# Side-chain swaps in a minibinder against a polymer-forming cytoskeletal protein

The target is a polymer-forming cytoskeletal protein from the Bacteroidota/Chlorobiota group, possibly a single domain of it. The site is one of its β-strands and the neighbouring loops.

Target sequence: MGYIKNENEIKLWDITINGNFSAAGEKRINDSSFSGKVVVTGDFIIVQSGLTKFPSSVSVSGKVIIAENDVKSLVDDCIKVCQHDKNLWFIYNKGGNNFLIRNYFTEEIENYKEND

Starting binder, 74 residues: MEKIIRIRFGDEEIEFSADSLEEALERLEKYKADSATIDVDNNEIIFELGGKPSERIHHILRLAYILFFKREEQ

A model of the two together, with the target as the first chain:
């Protein structure tokens, strides 16, 4: 049992998330996690995950949400990937459980709660 | 706090406590999933069963737990 490698790892293939993919702070979501097509019908929330680049096999219908201080390679990749849909948002903690998101392309600001 | 996951595959529906996730894995390991849908609002997983062998059911259950329950802990 103790020598079984990667028993906590998450690798995803050909799945649909009906709702938000909420993986804030989840380091098990990383560059190796996306082995096949993943469709997200809601928001793709990858703030301070294990990702260093945007997974090319992911389709997102909603917002892509990261932190401004996430890994630079991820931020740059998200800017490139989201430029057509203009759906990249930075999240900021106002205090407590109060969050704001700011659209990178339009500078719009919204109050944010997961699964609103 | 009882965290329940509903799983549909073919004509079957089963429920597991999230605390019994290893038991769910043992019951499901004989099945091979071509694809899956995780319905976050309903705490439900729908598998499309196929012929490709896959350990991916473990990965899908781990992700489902995060998406269904762990966001409330952050």
């Amino acid at each position: 049992m103790g020598y079984i490698k990667n028993e906590n790892e998450i690798k995803l293939w050909d799945i649909t998330i009906n709702g938000n993919f909420s993986a804030a702070g989840e380091k098990r979501i990383n560059d190796s996690s996306f082995s096949g097509k993943v469709v997200v019908t809601g928001d793709f929330i990858i703030v301070q995950s294990g990702l260093t680049k945007f997974p090319s096999s992911v389709s997102v219908s909603g917002k892509v949400i990261i932190a401004e201080n996430d890994v630079k390679s991820l931020v740059d990749d998200c800017i490139k990937v989201c430029q057509h849909d203009k759906n990249l948002w930075f999240i900021y903690n106002k205090g407590g459980n109060n969050f704001l998101i700011r659209n990178y392309f339009t500078e719009e600001i919204e109050n944010y709660k997961e699964n609103d | 706090m009882e965290k329940i996951i509903r799983i549909r595959f073919g004509d079957e529906e089963i429920e597991f406590s999230a605390d019994s996730l290893e038991e769910a894995l043992e019951r499901l390991e004989k099945y091979k999933a071509d694809s899956a849908t995780i319905d976050v609002d309903n705490n439900e997983i729908i598998f499309e069963l196929g012929g490709k062998p896959s350990e991916r059911i473990h990965h899908i259950l781990r992700l489902a737990y995060i998406l269904f329950f762990k966001r409330e802990e952050q």

The binder's third strand pairs with the backbone of target Asp14, Thr16 and Asn18, while its second helix covers hydrophobic residues including target Ile10, Leu12, Ile15 and Phe21. All structures and binding changes here are computed predictions, not measurements.

Each step alters the parent sequence, meaning the best binder so far. Swaps always refer to binder residues, and because they come in groups, their separate effects remain uncertain.

## Leu25→Phe + Glu29→Met

Both residues lie in the first helix, without steady target contact. With these swaps in place, the target is predicted to be engaged better than by the starting binder, and this variant becomes the parent sequence.

Phe25 rests against target Ile4, while Met29 makes no lasting contact. Binder Ala18 and Glu22 gain hydrogen bonds to target Lys5 and Tyr3, although binder His59 loses one to target Glu9. The larger hydrophobic ring may help seat the target's N-terminal segment, but Met29 could contribute indirectly.

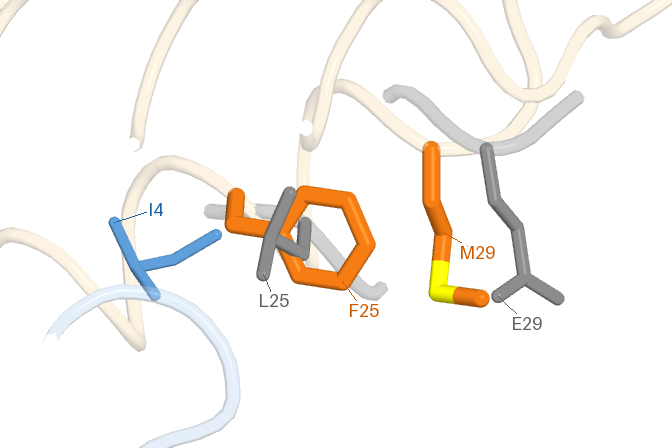
Leu25→Phe + Glu29→Met near target Ile4, with old side chains gray, new ones orange and target residues blue. Dashes in these pictures mark polar contacts in a single prediction; the discussion ignores those that don't recur across predictions.

## Ile38→Thr + Ile66→Gln + Lys70→Gln

Ile38, in the pairing strand, touches target Ile17. In the second helix, Ile66 meets target Glu26 and Arg28, and Lys70 forms a salt bridge with that glutamate. With these swaps, predicted binding falls sharply.

No reliable complex emerges. Losing two hydrophobic side chains and a charge pair together is a plausible cause.

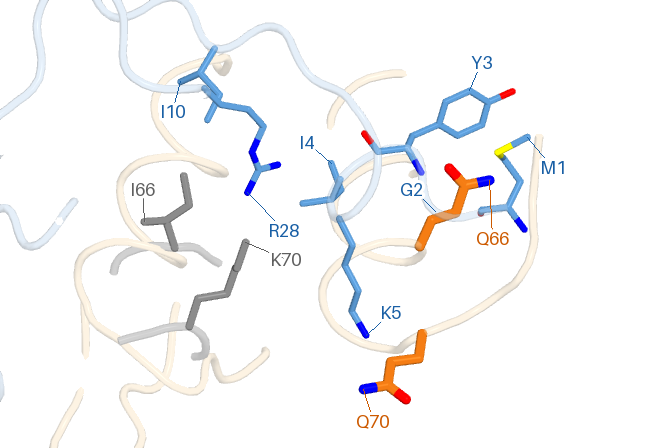
Ile66→Gln + Lys70→Gln, overlaid on the parent's pose, with target Met1 to Lys5, Ile10 and Arg28.

## Phe25→Asn + His59→Arg

Phe25 contacts target Ile4. His59, in the second helix, nestles among target Glu9, Ile10, Lys11 and Trp13 and hydrogen-bonds to the Lys11 backbone. The binder with these swaps is predicted to underperform the parent sequence by a wide margin.

Its placement is uncertain. Asparagine offers little hydrophobic surface, and arginine may fit poorly where a compact ring sat.

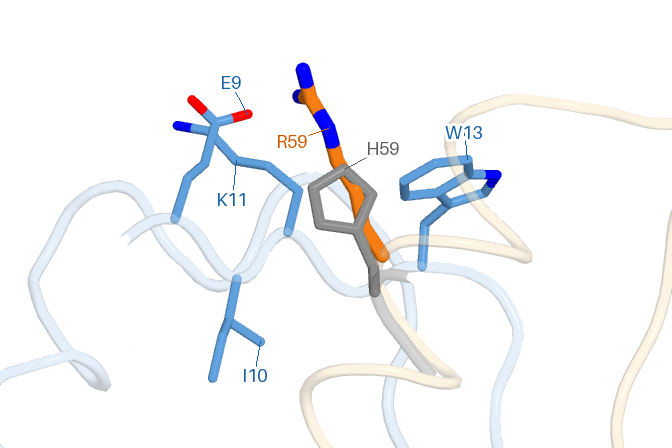
His59→Arg, overlaid on the parent's pose, with target Glu9, Ile10, Lys11 and Trp13.

## Phe25→Gln + Ile66→Ser

Phe25 lies against target Ile4, and Ile66 against target Glu26 and Arg28. When these swaps enter the parent sequence, predicted binding declines steeply.

Gln25 hydrogen-bonds to target Tyr3, but Ser66 only grazes target Ser22 and Glu26, and binder Ala18 and Glu22 lose bonds to the N-terminal segment. The new polar contact apparently cannot replace the lost packing.

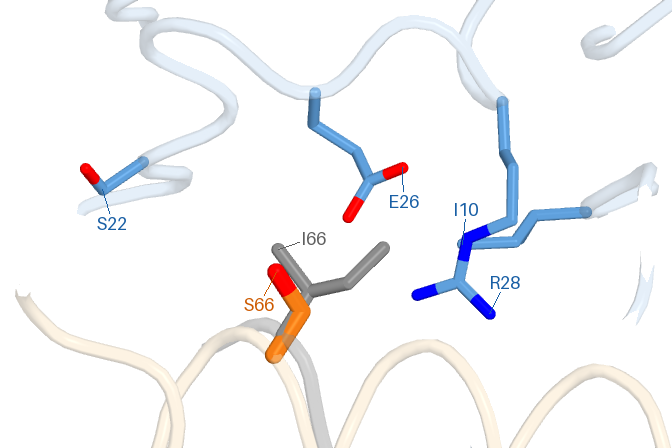
Ile66→Ser with target Ile10, Ser22, Glu26 and Arg28.

## Phe25→Trp + Ala36→Phe + Tyr65→Glu

Phe25 and second-helix Tyr65 touch target Ile4 and Lys5, respectively, while Ala36 pairs with the backbone of target Asp14 and Thr16. In this binder, the swaps greatly reduce predicted binding.

Phe36 keeps the pairing and adds contact with target Ile15. However, Trp25 meets target Gly2 and Tyr3 instead of Ile4, and Glu65 finds no steady partner. A disturbed N-terminal segment may outweigh the added contact.

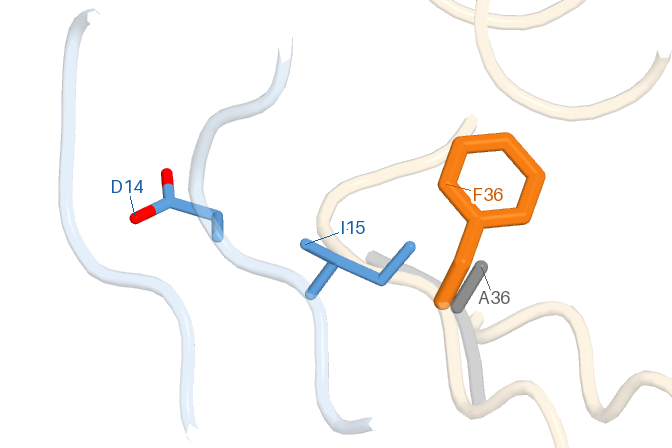
Ala36→Phe with target Asp14 and Ile15.

## Asp41→Gln + Leu63→Arg

Loop residue Asp41 brushes target Asn18 and Gly19, while second-helix Leu63 sits against target Leu12 and Phe21. With these swaps in place, the target is predicted to be engaged far worse than by the parent sequence.

The model cannot place this binder with confidence. Burying a charge in a hydrophobic patch is the likelier problem.

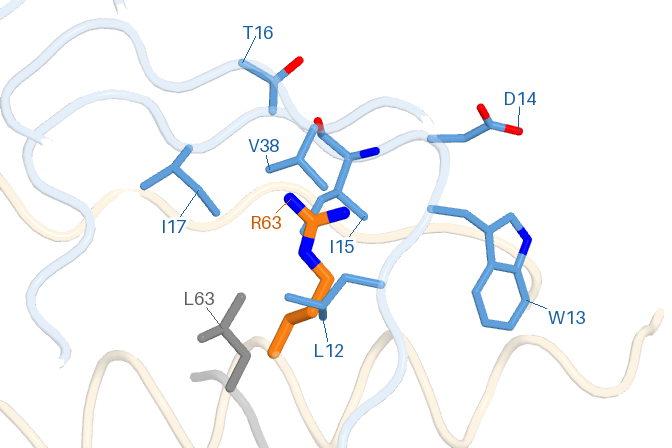
Leu63→Arg, overlaid on the parent's pose, with target Leu12 to Ile17 and Val38.

## Ser35→Asn + Arg56→Met

Ser35, in the pairing strand, touches target Asp14. Arg56, early in the second helix, leans on target Trp13, forms a salt bridge with Asp14 and bonds to the backbone of both. With these swaps, predicted binding stays about level, and the parent sequence is retained.

Asn35 still touches target Asp14, while Met56 keeps only the Trp13 contact. Arginine's polar interactions therefore seem dispensable here.

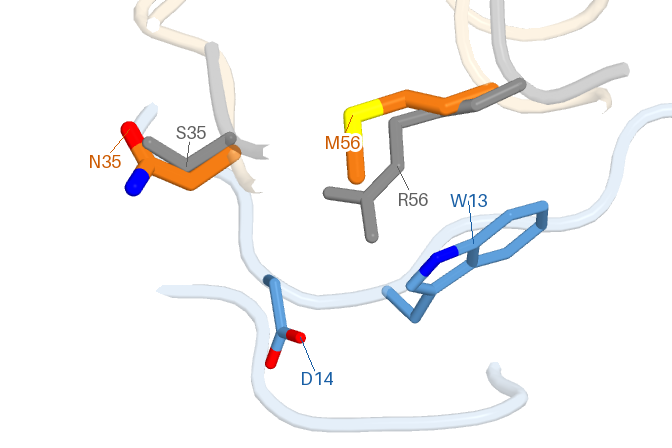
Arg56→Met + Ser35→Asn with target Trp13 and Asp14.

## Ala36→Asn + Val40→Leu

Ala36 pairs with the backbone of target Asp14 and Thr16, and Val40, just beyond the strand, with that of target Asn18. The binder with these swaps is predicted to underperform the parent sequence.

Leu40 keeps its bond and reaches target Gly19 and Asn20. Asn36 touches target Ile15 but loses the Asp14 bond, suggesting that the pairing frays at that end.

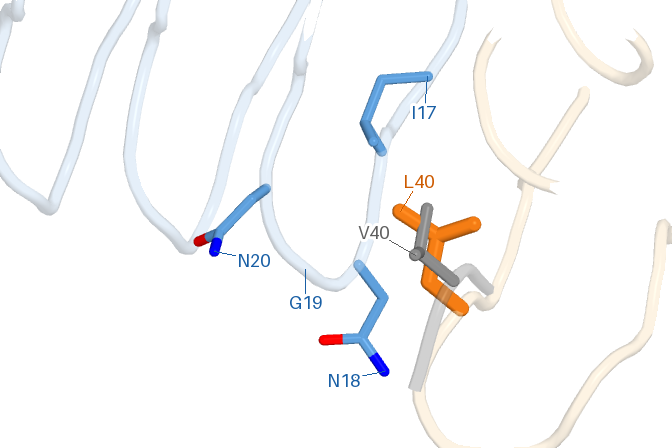
Val40→Leu with target Ile17, Asn18, Gly19 and Asn20.

## Ala36→Arg + Arg56→Gln + Arg62→Glu

Ala36 and Arg56 both bond to target Asp14. Arg62, in the second helix, bonds to the backbone of target Tyr3 and Glu9 and touches Ile4, Glu7 and Ile10. When these swaps are introduced, predicted binding declines markedly.

Both Asp14 links disappear. Glu62 gains a salt bridge with target Arg28 and still bonds to Tyr3, but leaves Ile4, Glu7 and Glu9. The reversed charge probably suits this acidic loop and its backbone carbonyls poorly.

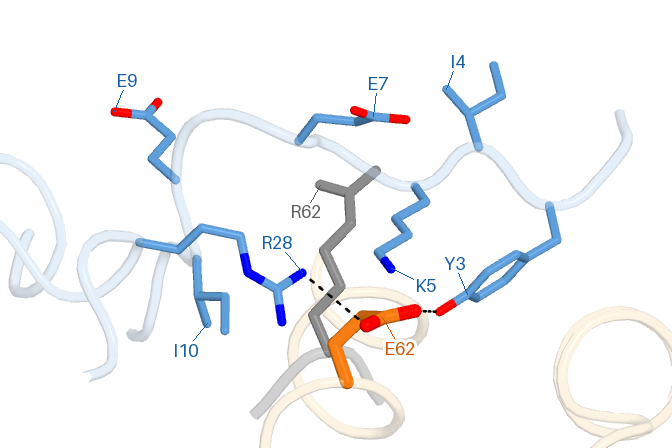
Arg62→Glu with target Tyr3, Ile4, Glu7, Glu9, Ile10 and Arg28.

## Thr37→His + Asp39→Tyr + Leu67→Ile

In the pairing strand, Thr37 touches target Thr16 and Asp39 hydrogen-bonds to target Asn18. Second-helix Leu67 covers target Ile17, Phe21 and Ser22. In this binder, the swaps strongly reduce predicted binding.

No dependable pose results. The rings may crowd the paired strands, or β-branched isoleucine may fill leucine's place badly.

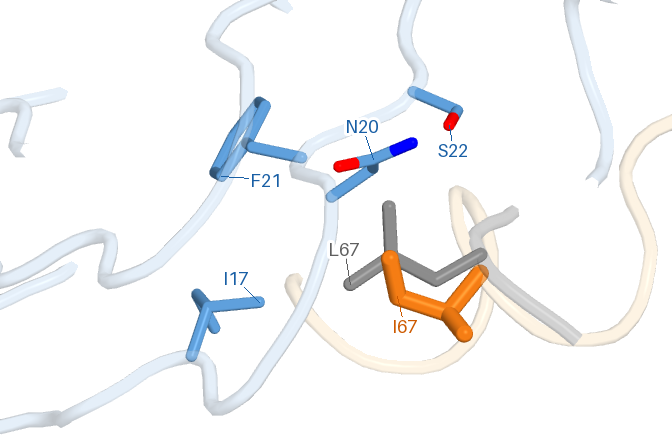
Leu67→Ile, overlaid on the parent's pose, with target Ile17, Asn20, Phe21 and Ser22.

## Ala36→Ser + His58→Leu + Ile66→Met

Ala36 pairs with target Asp14 and Thr16, second-helix His58 skims target Ile4, and Ile66 meets target Glu26 and Arg28. With these swaps in place, predicted engagement is much poorer than for the parent sequence.

Leu58 reaches target Tyr3, and Met66 contacts target Ala23, Glu26 and Ile29. Ser36 loses the Asp14 bond, and binder Ala18 and Glu22 lose N-terminal bonds. These losses seem to outweigh the new packing.

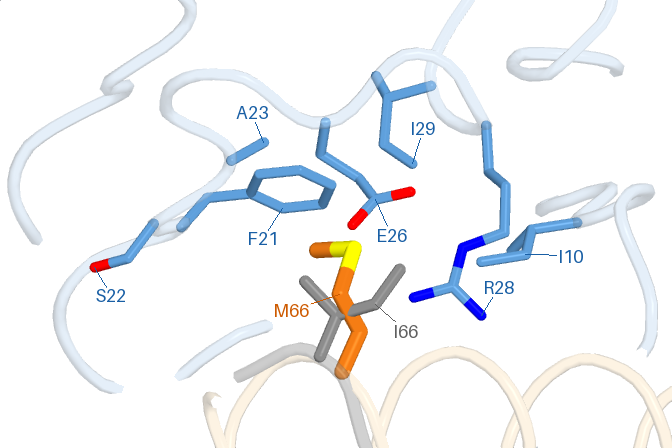
Ile66→Met with target Ala23, Glu26, Arg28 and Ile29.

## Phe25→Tyr + Asp39→His + Leu61→Tyr

Phe25 and second-helix Leu61 both contact target Ile4, while Asp39 bonds to target Asn18. With these swaps, predicted binding falls a long way.

The complex is too uncertain to assign contacts. Two tyrosines may overfill the space around target Ile4, though losing Asp39 could also matter.

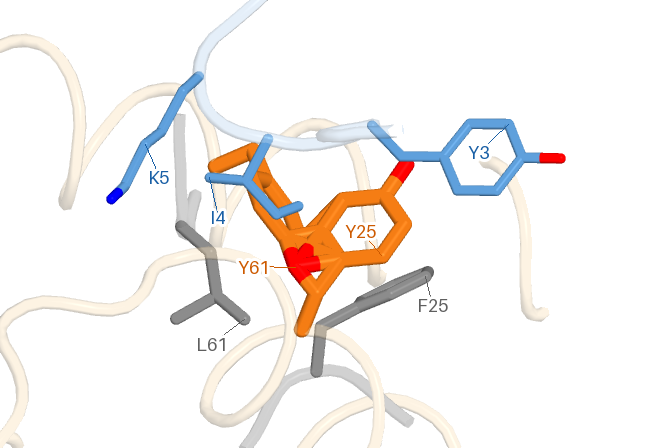
Leu61→Tyr + Phe25→Tyr, overlaid on the parent's pose, with target Tyr3, Ile4 and Lys5.

## Ile14→Lys + Phe25→Leu + Arg56→Ile

Ile14, in the binder's second strand, has no steady target contact. Phe25 touches target Ile4, and Arg56 engages target Trp13 and Asp14. This variant is predicted to underperform the parent sequence.

Lys14 stays clear of the target, Ile56 retains Trp13, and binder Lys52 takes over the Asp14 salt bridge. Leu25 meets target Tyr3 instead of Ile4, and several N-terminal hydrogen bonds vanish, consistent with phenylalanine supporting that segment.

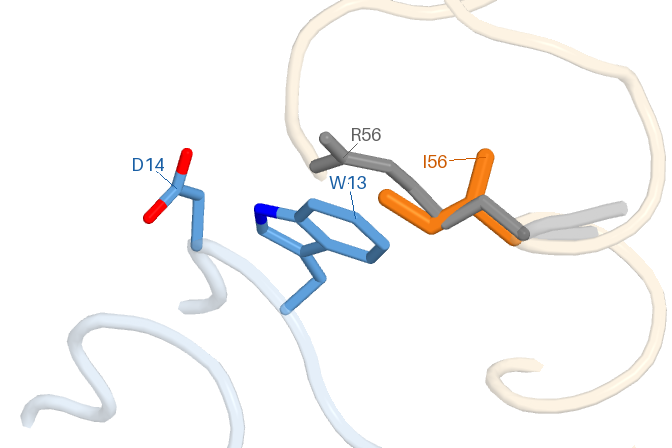
Arg56→Ile with target Trp13 and Asp14.

## Glu22→Lys + His59→Leu

First-helix Glu22 bonds to the backbone of target Tyr3, Ile4 and Lys5, and His59 to that of target Lys11. When these swaps are introduced, predicted binding declines heavily.

No convincing arrangement is found. Lysine cannot accept hydrogen bonds as glutamate does, and leucine's side chain forms none, so both anchors are probably lost.

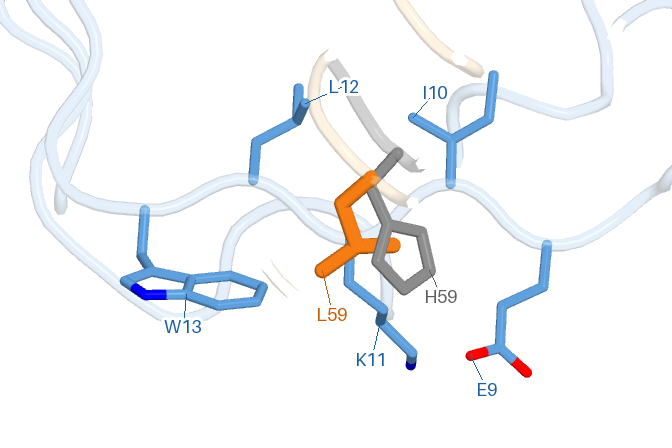
His59→Leu, overlaid on the parent's pose, with target Glu9 to Trp13.

## His59→Asn + Leu63→Ile + Tyr65→Arg

His59 sits among target Glu9, Ile10, Lys11 and Trp13, Leu63 covers target Leu12 and Phe21, and Tyr65 touches target Lys5. In this binder, the swaps reduce predicted binding.

The pose shifts. Ile63 keeps both partners, but Asn59 holds only target Lys11 and Arg65 has no steady contact. Asparagine seems to supply histidine's hydrogen bond without its broad packing.

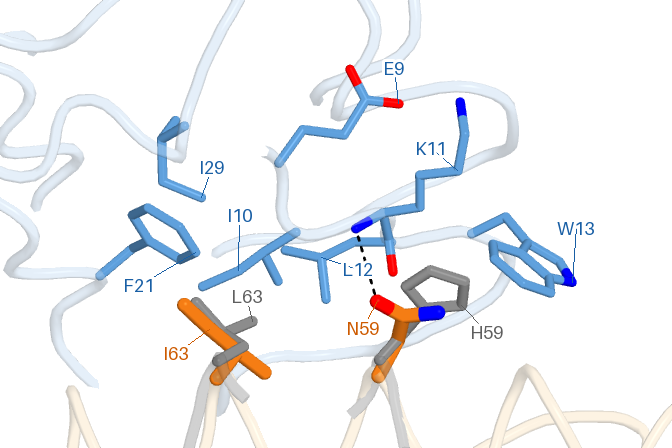
His59→Asn + Leu63→Ile with target Glu9 to Trp13, Phe21 and Ile29.

## Val40→Thr + Arg56→Leu + His58→Pro

Val40 pairs with target Asn18, Arg56 engages target Trp13 and Asp14, and His58 skims target Ile4. With these swaps in place, the target is predicted to be engaged better than by the parent sequence, which this variant replaces.

Thr40 keeps the pairing and adds hydrogen bonds to the backbone of target Asn18 and Asn20. Leu56 contacts target Trp13 and Ile15, binder Lys52 forms the Asp14 salt bridge, and Pro58 remains marginal. The added hydroxyl and hydrophobic contact are both plausible contributors, but neither is tested alone.

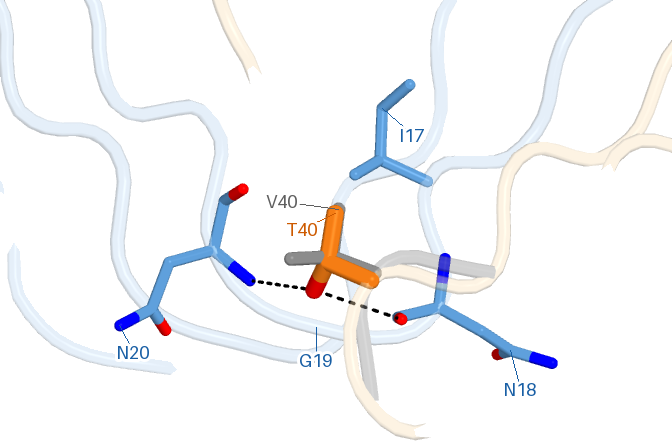
Val40→Thr with target Ile17, Asn18, Gly19 and Asn20.

## Glu26→Lys + Leu61→Gly + Arg71→Ile

Binder Glu26, in the first helix, has no steady target contact. Leu61 touches target Ile4, and Arg71, late in the second helix, brushes target Ser22 and Asn115. With these swaps, predicted binding falls far below that of the new parent sequence.

The binder's position is unresolved. Glycine removes a side chain beside target Ile4 and may also destabilize the helix.

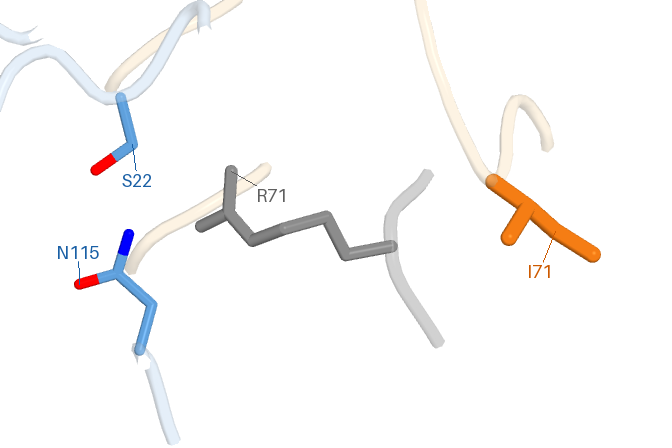
Arg71→Ile, overlaid on the parent's pose, with target Ser22 and Asn115.

## Phe25→His + Ala36→Tyr

Phe25 now contacts target Tyr3 and Ile4, and Ala36 pairs with target Asp14 and Thr16. The binder with these swaps is predicted to underperform the parent sequence substantially.

His25 has no steady contact, Tyr36 bonds only to Thr16, and binder Ser35 and Lys52 release target Asp14. Both the N-terminal grip and the strand pairing appear to loosen.

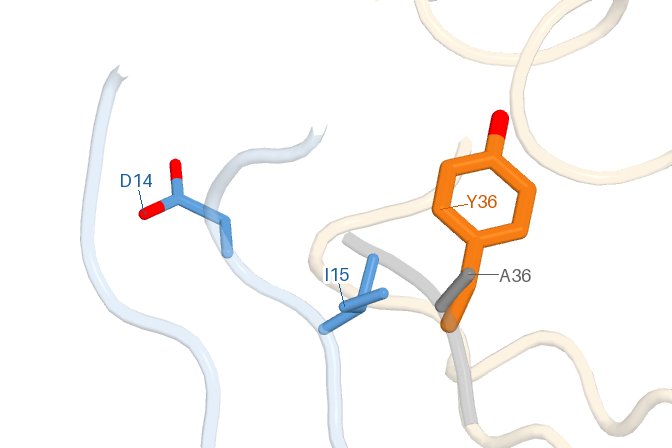
Ala36→Tyr with target Asp14 and Ile15.

## The resulting binder

The best design carries Leu25→Phe + Glu29→Met and Val40→Thr + Arg56→Leu + His58→Pro. It is predicted to bind better than the starting binder, with a confidently modelled interface.

Final binder: MEKIIRIRFGDEEIEFSADSLEEAFERLMKYKADSATIDTDNNEIIFELGGKPSELIPHILRLAYILFFKREEQ

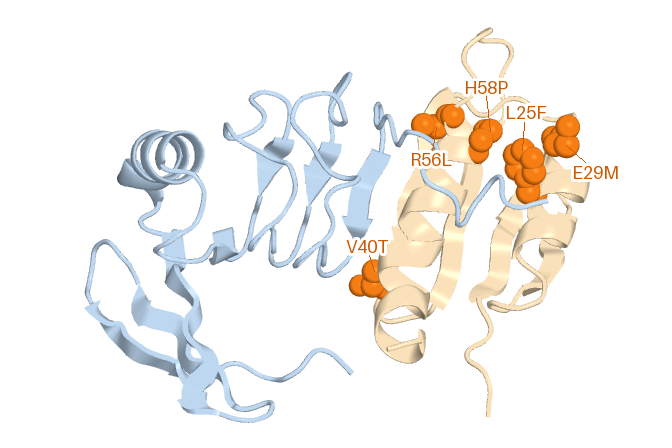
The final complex, with the target pale blue, the binder pale orange and side chains that differ from the start as orange spheres.

## What the target asks of a binder

The predictions favor unbroken backbone pairing of binder positions 36, 38 and 40 with target Asp14, Thr16 and Asn18. Alanine suits position 36, where every replacement accompanies weaker predicted binding. Threonine at 40 adds side-chain hydrogen bonds.

They also favor hydrophobic cover: binder Ile38, Leu56, Ile60, Leu63 and Leu67 over target Leu12, Trp13, Ile15, Ile17 and Phe21, with Ile66 at the edge. Binder Leu21, Phe25 and Leu61 surround target Ile4, and no variant replacing Phe25 matches its parent in the model.

The favored polar anchors are binder His59 and Arg62 against the target backbone, aromatic Tyr65 beside target Lys5, and Lys52 and Lys70 paired with target Asp14 and Glu26. Arginine at 56 appears unnecessary.

The predictions disfavor charged or polar residues in the hydrophobic patches, extra bulk around target Ile4 or along the paired strand, and charge reversal at binder positions 22 and 62. Because swaps are tested in groups, each of these preferences remains an inference.